Designing a minibinder against a Legionella DUF2384 protein

The starting design is a 93-residue minibinder that lays three of its helices against a DUF2384 domain-containing protein from Legionella. Every structure and every effect on binding described here is predicted by computation, not measured.

Target sequence: MQTNIRSLQSIPDEVVWKSLTNLVERFDLKESEARILMGDMPRSTYTSHKAKLNRDQKERVSYLLGIYKSLRILFEDGEQARTWINRKNDLPPFKGLTPKEYMLEGGMVRLADVRKFLDFWRGY

Starting binder: SRLIARILRRLRSRRSARRFRRLVRRLERAVRNGEPYDTFMAIGEEFRALIESLPPDEASRVRYLLFEALPQLAPAVQDPKSRRRVISVALTV

Structure prediction before any mutation:
């Protein structure tokens, strides 16, 4: 299945929620962090796991899934793949932040930046 | 490589330079011998420990240069698993 912007709208909300739940578990995200990464999702919406998801929210899950998949390719050890976002990184764009801190401070562009960073290294 | 030589010139301590050379040789052997993933990751953690032992300004310069240097070794590595593991080492530093 192609995962471009046009096809994201066709993905059932429950599939996206399941993906988000798995990502939260894999990255060991706090609820507050997950909500921020979803665009400041209200707590009641987050805990329901049933709310309709808009395009922005589905795109955010798609970026996070792409980040996780790239990490799994780059790191054979699952723990290293899951914990990389917590390691301080001096390189652009992070400039001393952890990738998680970097993503939490900004909008969807920052999720895309992290995915691009990892995709660059996958291509070696 | 030229990047490795640049890093050695940035290490002010002879002890740190010897540790750095030793780690580069270990990485080259791991690539040559097709050693397992955990060997590469241990080397990566030792690079990180070396850098963390340096004065902060020296550490920042060395980390940046090492991150540039390690992936430039990857194209010469014929074994795809070892090539990927060199990139993983760079991402650990």
């Amino acid at each position: 299945m192609q995962t471009n912007i046009r096809s994201l709208q066709s993905i059932p909300d429950e599939v996206v929620w399941k993906s988000l739940t798995n990502l939260v578990e894999r990255f060991d995200l706090k609820e507050s962090e997950a909500r921020i990464l979803m665009g400041d999702m209200p707590r009641s919406t987050y805990t329901s796991h049933k709310a309709k998801l808009n395009r922005d929210q589905k795109e955010r899950v798609s970026y996070l899934l792409g980040i996780y998949k790239s990490l799994r390719i780059l790191f054979e050890d699952g723990e290293q793949a899951r914990t990389w976002i917590n390691r301080k990184n001096d390189l652009p764009p992070f400039k001393g932040l952890t990738p998680k801190e970097y993503m939490l401070e900004g909008g969807m562009v920052r999720l895309a930046d992290v995915r691009k960073f990892l995709d660059f290294w996958r291509g070696y | 490589s030229r990047l490795i030589a640049r890093i050695l010139r940035r290490l002010r301590s002879r002890r740190s330079a010897r540790r750095f050379r030793r780690l580069v040789r270990r990485l080259e052997r791991a690539v040559r011998n097709g050693e397992p993933y955990d060997t590469f990751m241990a080397i990566g953690e030792e690079f990180r420990a070396l850098i963390e032992s340096l004065p902060p300004d020296e550490a920042s310069r060395v980390r940046y240069l090492l991150f540039e240097a390690l992936p430039q070794l990857a194209p010469a590595v014929q074994d795809p698993k070892s090539r990927r593991r060199v990139i993983s080492v760079a991402l650990t530093v």

From binder helix 3, Tyr37 lies along the target's Phe75–Asp77 loop and hydrogen-bonds to target Gln80, while Glu45 pairs with target Arg87. From helix 4, Arg63 forms a salt bridge with target Asp90, and Phe67 meets target Leu91, Phe117 and Trp121. Helix 5 sets Ile87 and the binder's own Leu91 against a hydrophobic patch formed by target Leu74, Phe75, Phe117, Trp121 and Tyr124. Each candidate mutates the best design so far, called the parent.

The first candidate, Leu54Arg, scores level with the parent and is not kept. This binder loop position makes no lasting contact with the target as either leucine or arginine.

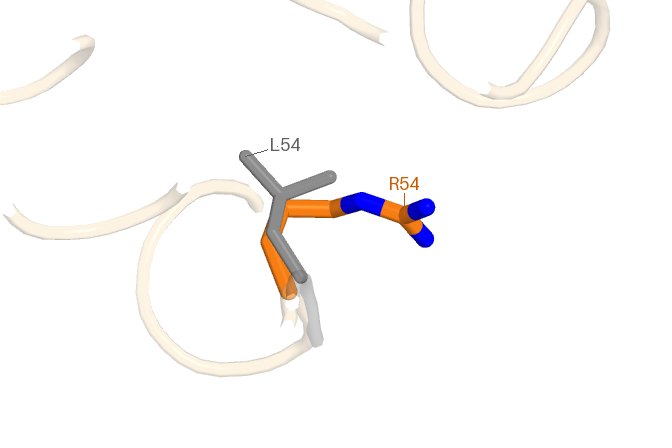
Leu54Arg, with no target residue near enough to draw; close-ups show old side chains in gray, new ones in orange and target residues in blue. Dashes in these pictures mark polar contacts in a single prediction; the text follows the consensus of the predictions, so the two can differ.

Tyr37His with Glu45Tyr is predicted to bind far more weakly. The complex cannot be modelled reliably, so the new contacts are unknown. The pair replaces both the ring lying along the target loop and the acid facing target Arg87, and either could be responsible.

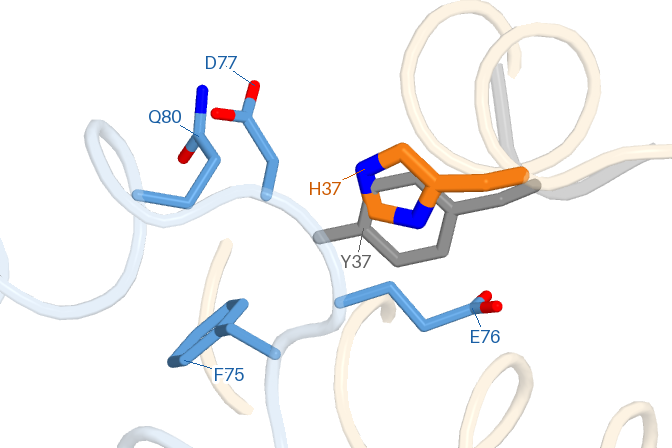
Tyr37His with target Phe75, Glu76, Asp77 and Gln80.

Tyr37Arg with Arg48Trp scores far below the parent. Removing binder Arg48 might relieve repulsion from target Arg87, and an arginine at 37 might suit the acidic loop, but no dependable binding arrangement emerges to support either idea.

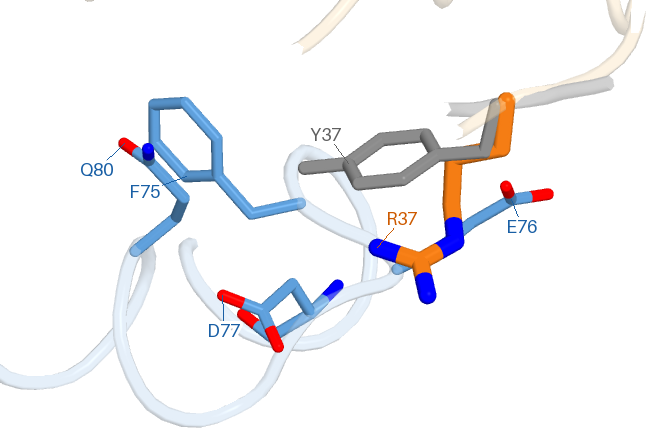
Tyr37Arg with target Phe75, Glu76, Asp77 and Gln80.

Tyr37Gly alone is expected to hurt. Glycine offers neither a ring to cover the target loop nor a hydroxyl for target Gln80, and the binder's placement becomes uncertain. This single mutation suggests that the tyrosine helps anchor helix 3.

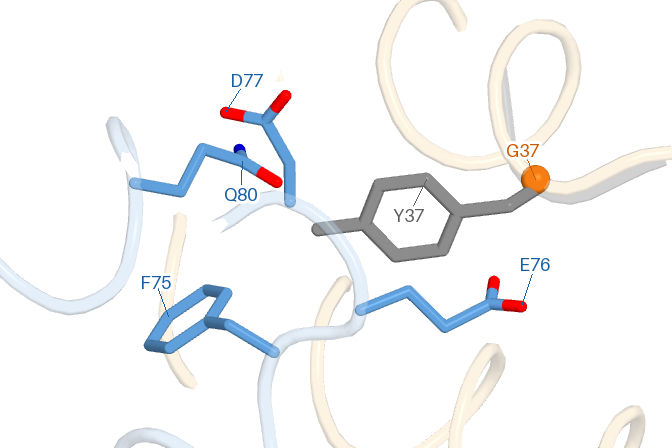
Tyr37Gly with target Phe75, Glu76, Asp77 and Gln80.

With Phe67Gln, predicted affinity is much higher, and this candidate becomes the parent. Glutamine still touches target Leu91 but gives up Phe117 and Trp121, while binder Tyr64 gains contact with target Asp90. These contacts do not readily explain so large a gain. Possibly a flexible, polar side chain fits better beside the target's Asn89–Asp90 loop than a rigid ring does.

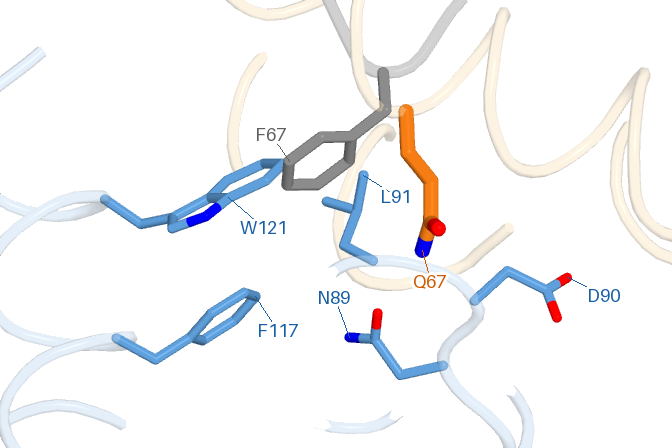
Phe67Gln with target Asn89, Asp90, Leu91, Phe117 and Trp121.

Ile87Leu with Leu91Phe, both in helix 5, scores below the new parent. Leucine at 87 keeps target Trp121 and Tyr124, and phenylalanine at 91 adds target Leu118 to its hydrophobic neighbours. Elsewhere, binder Tyr37 trades target Gln80 for a hydrogen bond to Asp77, and binder Pro71 leaves target Tyr124. The larger ring may shift the binder, though its effect is not isolated here.

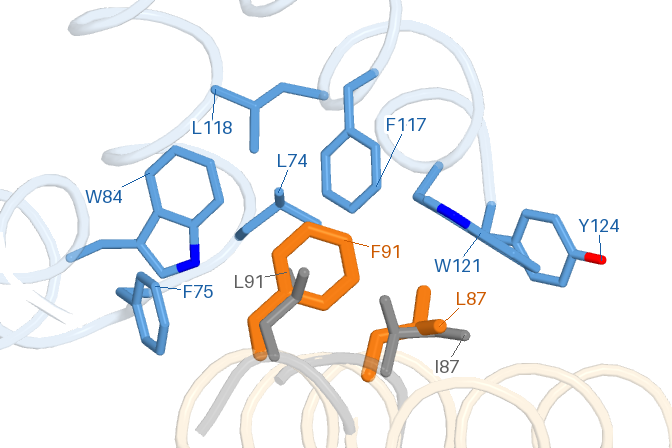
Leu91Phe and Ile87Leu with target Leu74, Phe75, Trp84, Phe117, Leu118, Trp121 and Tyr124.

Tyr37Pro with Arg85Lys is predicted to be very harmful, and yields no trustworthy complex. Lysine retains the charge that paired binder Arg85 with target Glu76. Proline removes the tyrosine's contacts and constrains the backbone, making it the likelier, though unproven, cause.

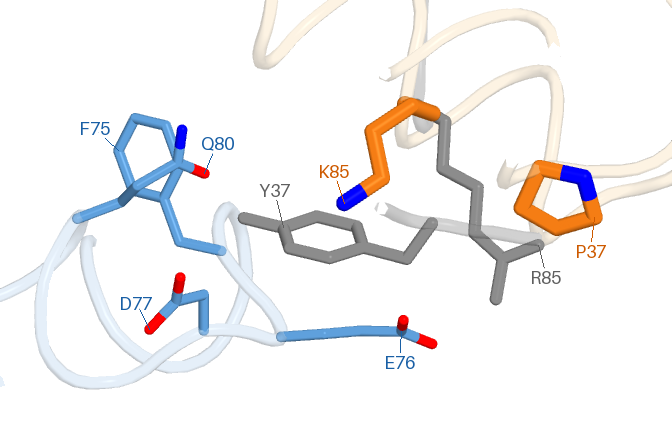
Tyr37Pro and Arg85Lys with target Phe75, Glu76, Asp77 and Gln80.

Arg63Gln lowers predicted affinity. The arginine rested against target Asp90 and formed a salt bridge with it, whereas the shorter, neutral glutamine only grazes target Lys88 and Asp90. The lost charge pair is the probable reason.

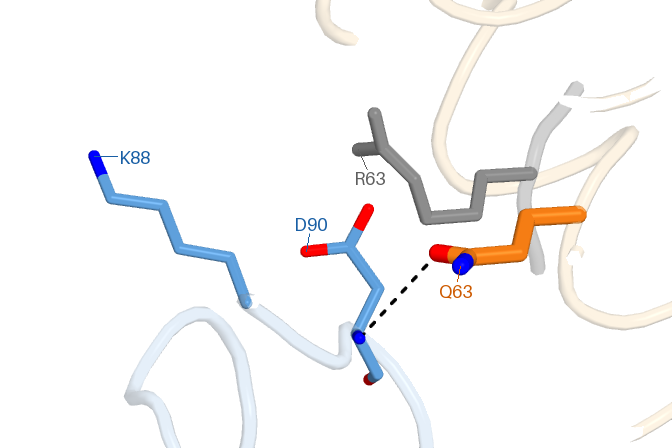
Arg63Gln with target Lys88 and Asp90.

The combination of Arg48Asp, Arg63Lys and Gln67Ser scores far below the parent. The binder has no well-defined position, so the contacts offer no explanation. With three simultaneous mutations, whether lysine can stand in for arginine at 63 remains open.

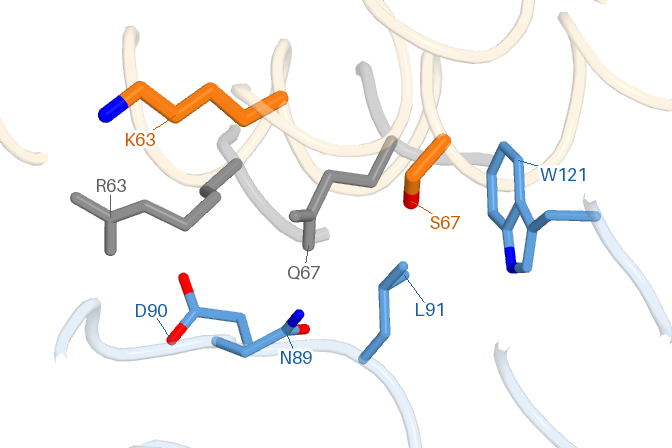
Gln67Ser and Arg63Lys with target Asn89, Asp90, Leu91 and Trp121.

Arg63Glu is predicted to bind far more weakly. Glutamate still reaches target Asp90, but now sets one negative charge against another, and binder Tyr37 loses target Gln80. Neutralizing position 63 hurts and reversing its charge hurts more, as expected if attraction to Asp90 matters.

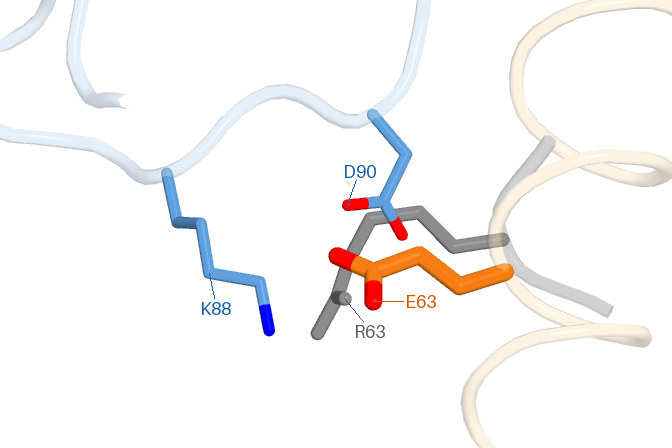
Arg63Glu with target Lys88 and Asp90.

Together, Tyr37Glu, Arg85Glu and Leu91Phe are expected to hurt greatly. No reliable model of the complex results. Both new glutamates replace residues that contacted target Glu76, so repulsion is plausible, but it cannot be separated from the lost tyrosine or the added bulk at 91.

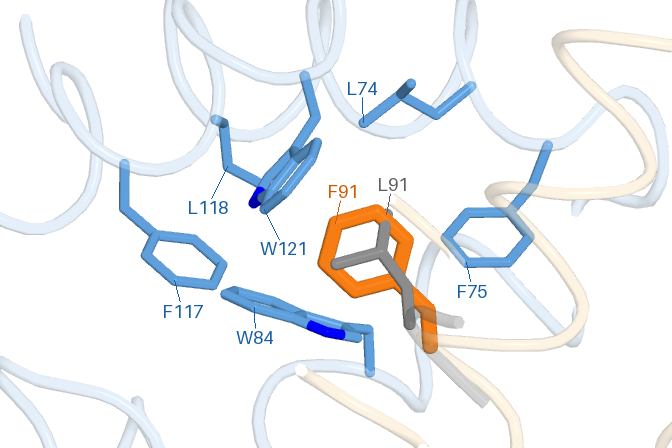
Leu91Phe with target Leu74, Phe75, Trp84, Phe117, Leu118 and Trp121.

For Ile87Phe with Leu91Ile, predicted affinity is much lower. The ring at 87 meets the same target residues as before, Trp121 and Tyr124. Isoleucine at 91 hydrogen-bonds to target Trp84 through its backbone but no longer nestles against Trp84 or Phe117, and binder Tyr37 and Met41 both lose target Gln80. Both replacements are hydrophobic, which suggests that shape also counts here.

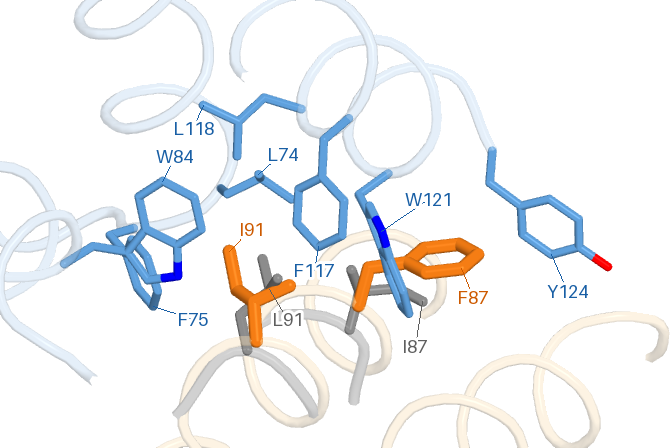
Leu91Ile and Ile87Phe with target Leu74, Phe75, Trp84, Phe117, Leu118, Trp121 and Tyr124.

Glu45Phe with Ala90Val is predicted to be helpful, and both are carried forward. In the parent, Glu45 only brushes target Arg87, so there is little to lose, and phenylalanine instead rests against target Gln80. Valine keeps the alanine's contact with target Trp121 and offers more nonpolar surface. Binder Tyr37 switches its hydrogen bond from target Gln80 to Asp77, and the backbone at binder Pro71 bonds to target Tyr124. Either mutation, or both, may account for the gain.

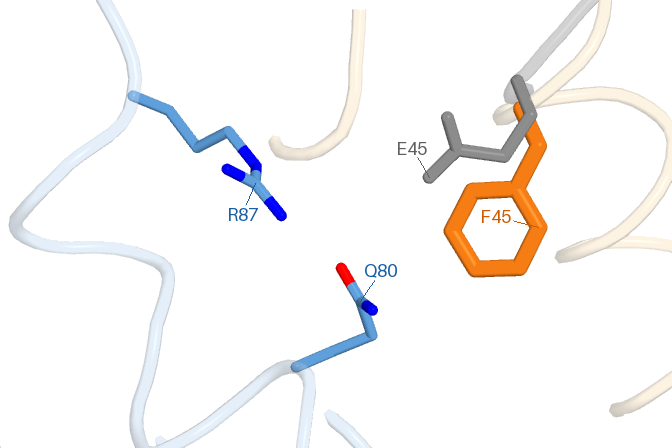
Glu45Phe with target Gln80 and Arg87.

Leu91Phe on its own scores below this parent. The ring keeps target Phe117 and Trp121 but loses Leu74, Phe75 and the backbone hydrogen bond to Trp84. The binder gains contacts around target Trp121 and Tyr124, yet its Arg63 loses the salt bridge to target Asp90. The bulkier residue appears to unseat the binder, consistent with the earlier candidates containing it.

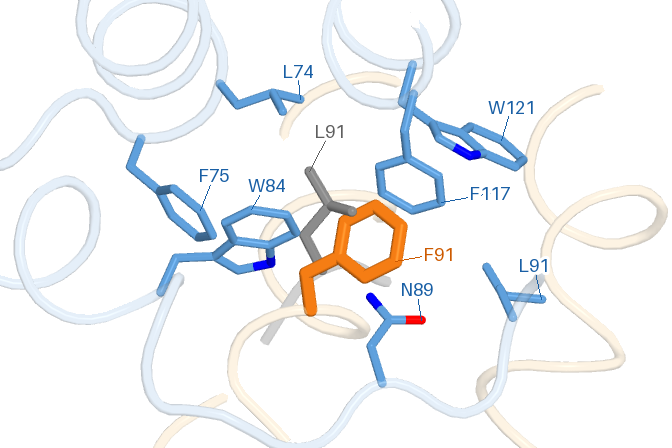
Leu91Phe with target Leu74, Phe75, Trp84, Asn89, Leu91, Phe117 and Trp121.

The candidate carrying Ser60His, Pro71Gly and Ser88Ala is predicted to bind more tightly and becomes the parent. Histidine leans on and hydrogen-bonds to target Asp90, which serine scarcely reached. Glycine gives up most of the proline's contact with target Trp121 and Tyr124, while binder Pro75 now meets Tyr124. Alanine stays against target Phe75 without the serine's hydrogen bond to the target Leu74 backbone. Binder Gln67 also gains a hydrogen bond to target Asn89. A firmer hold on the Asn89–Asp90 loop may outweigh the losses, but no single mutation can be credited.

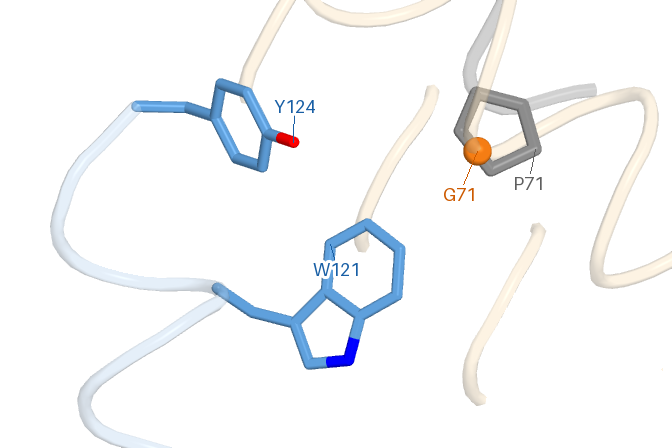
Pro71Gly with target Trp121 and Tyr124.

Ala88Met with Thr92Met scores far below the parent. Methionine at 88 touches target Phe75 as alanine did, and methionine at 92 makes only glancing contacts. Binder Met41 loses target Phe75, and the hydrogen bond from binder Tyr37 moves from the side chain of target Asp77 to its backbone. The long side chains may crowd helix 3 out of place.

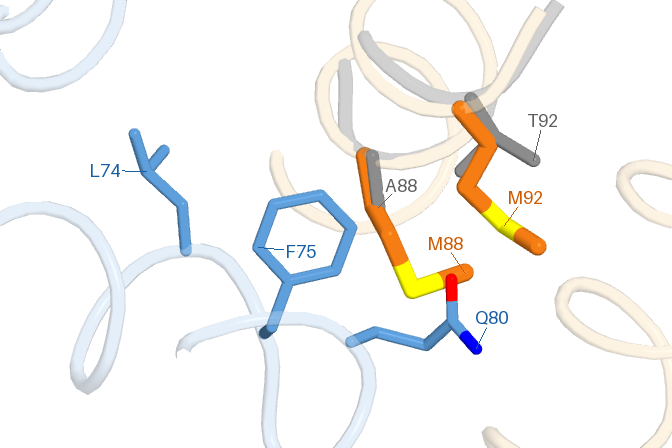
Ala88Met and Thr92Met with target Leu74, Phe75 and Gln80.

The best design overall therefore carries Glu45Phe, Ser60His, Phe67Gln, Pro71Gly, Ser88Ala and Ala90Val. It scores far above the starting design, and its interface is modelled with confidence.

Final binder: SRLIARILRRLRSRRSARRFRRLVRRLERAVRNGEPYDTFMAIGFEFRALIESLPPDEAHRVRYLLQEALGQLAPAVQDPKSRRRVIAVVLTV

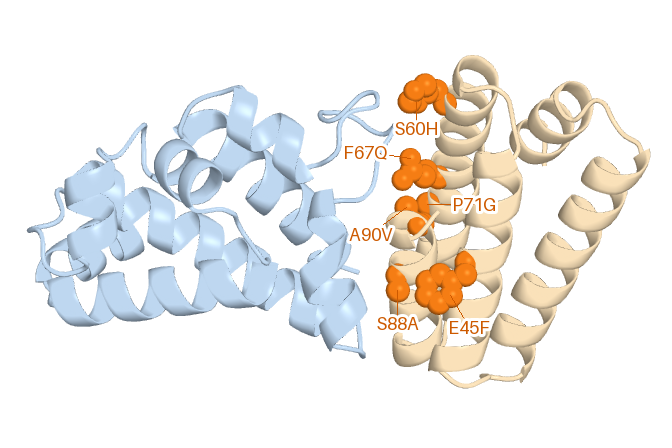
The final complex, with the target in pale blue, the binder in pale orange and side chains that differ from the start as orange spheres.

The predictions favor a binder that holds three parts of this target. Along the target's Phe75–Asp77 loop, they favor tyrosine at binder position 37, supported by Arg85 opposite target Glu76. At the target's Asn89–Asp90 loop, they favor arginine at 63 and glutamine over phenylalanine at 67. On the hydrophobic patch, they favor leucine at 91, with isoleucine at 87 alongside. Phe45, His60, Gly71, Ala88 and Val90 are supported only in the combinations tried. The changes to avoid, by these predictions, are replacing Tyr37, putting a neutral or acidic residue at 63 opposite target Asp90, enlarging 91 to phenylalanine, and lengthening 88 and 92 together beside target Phe75.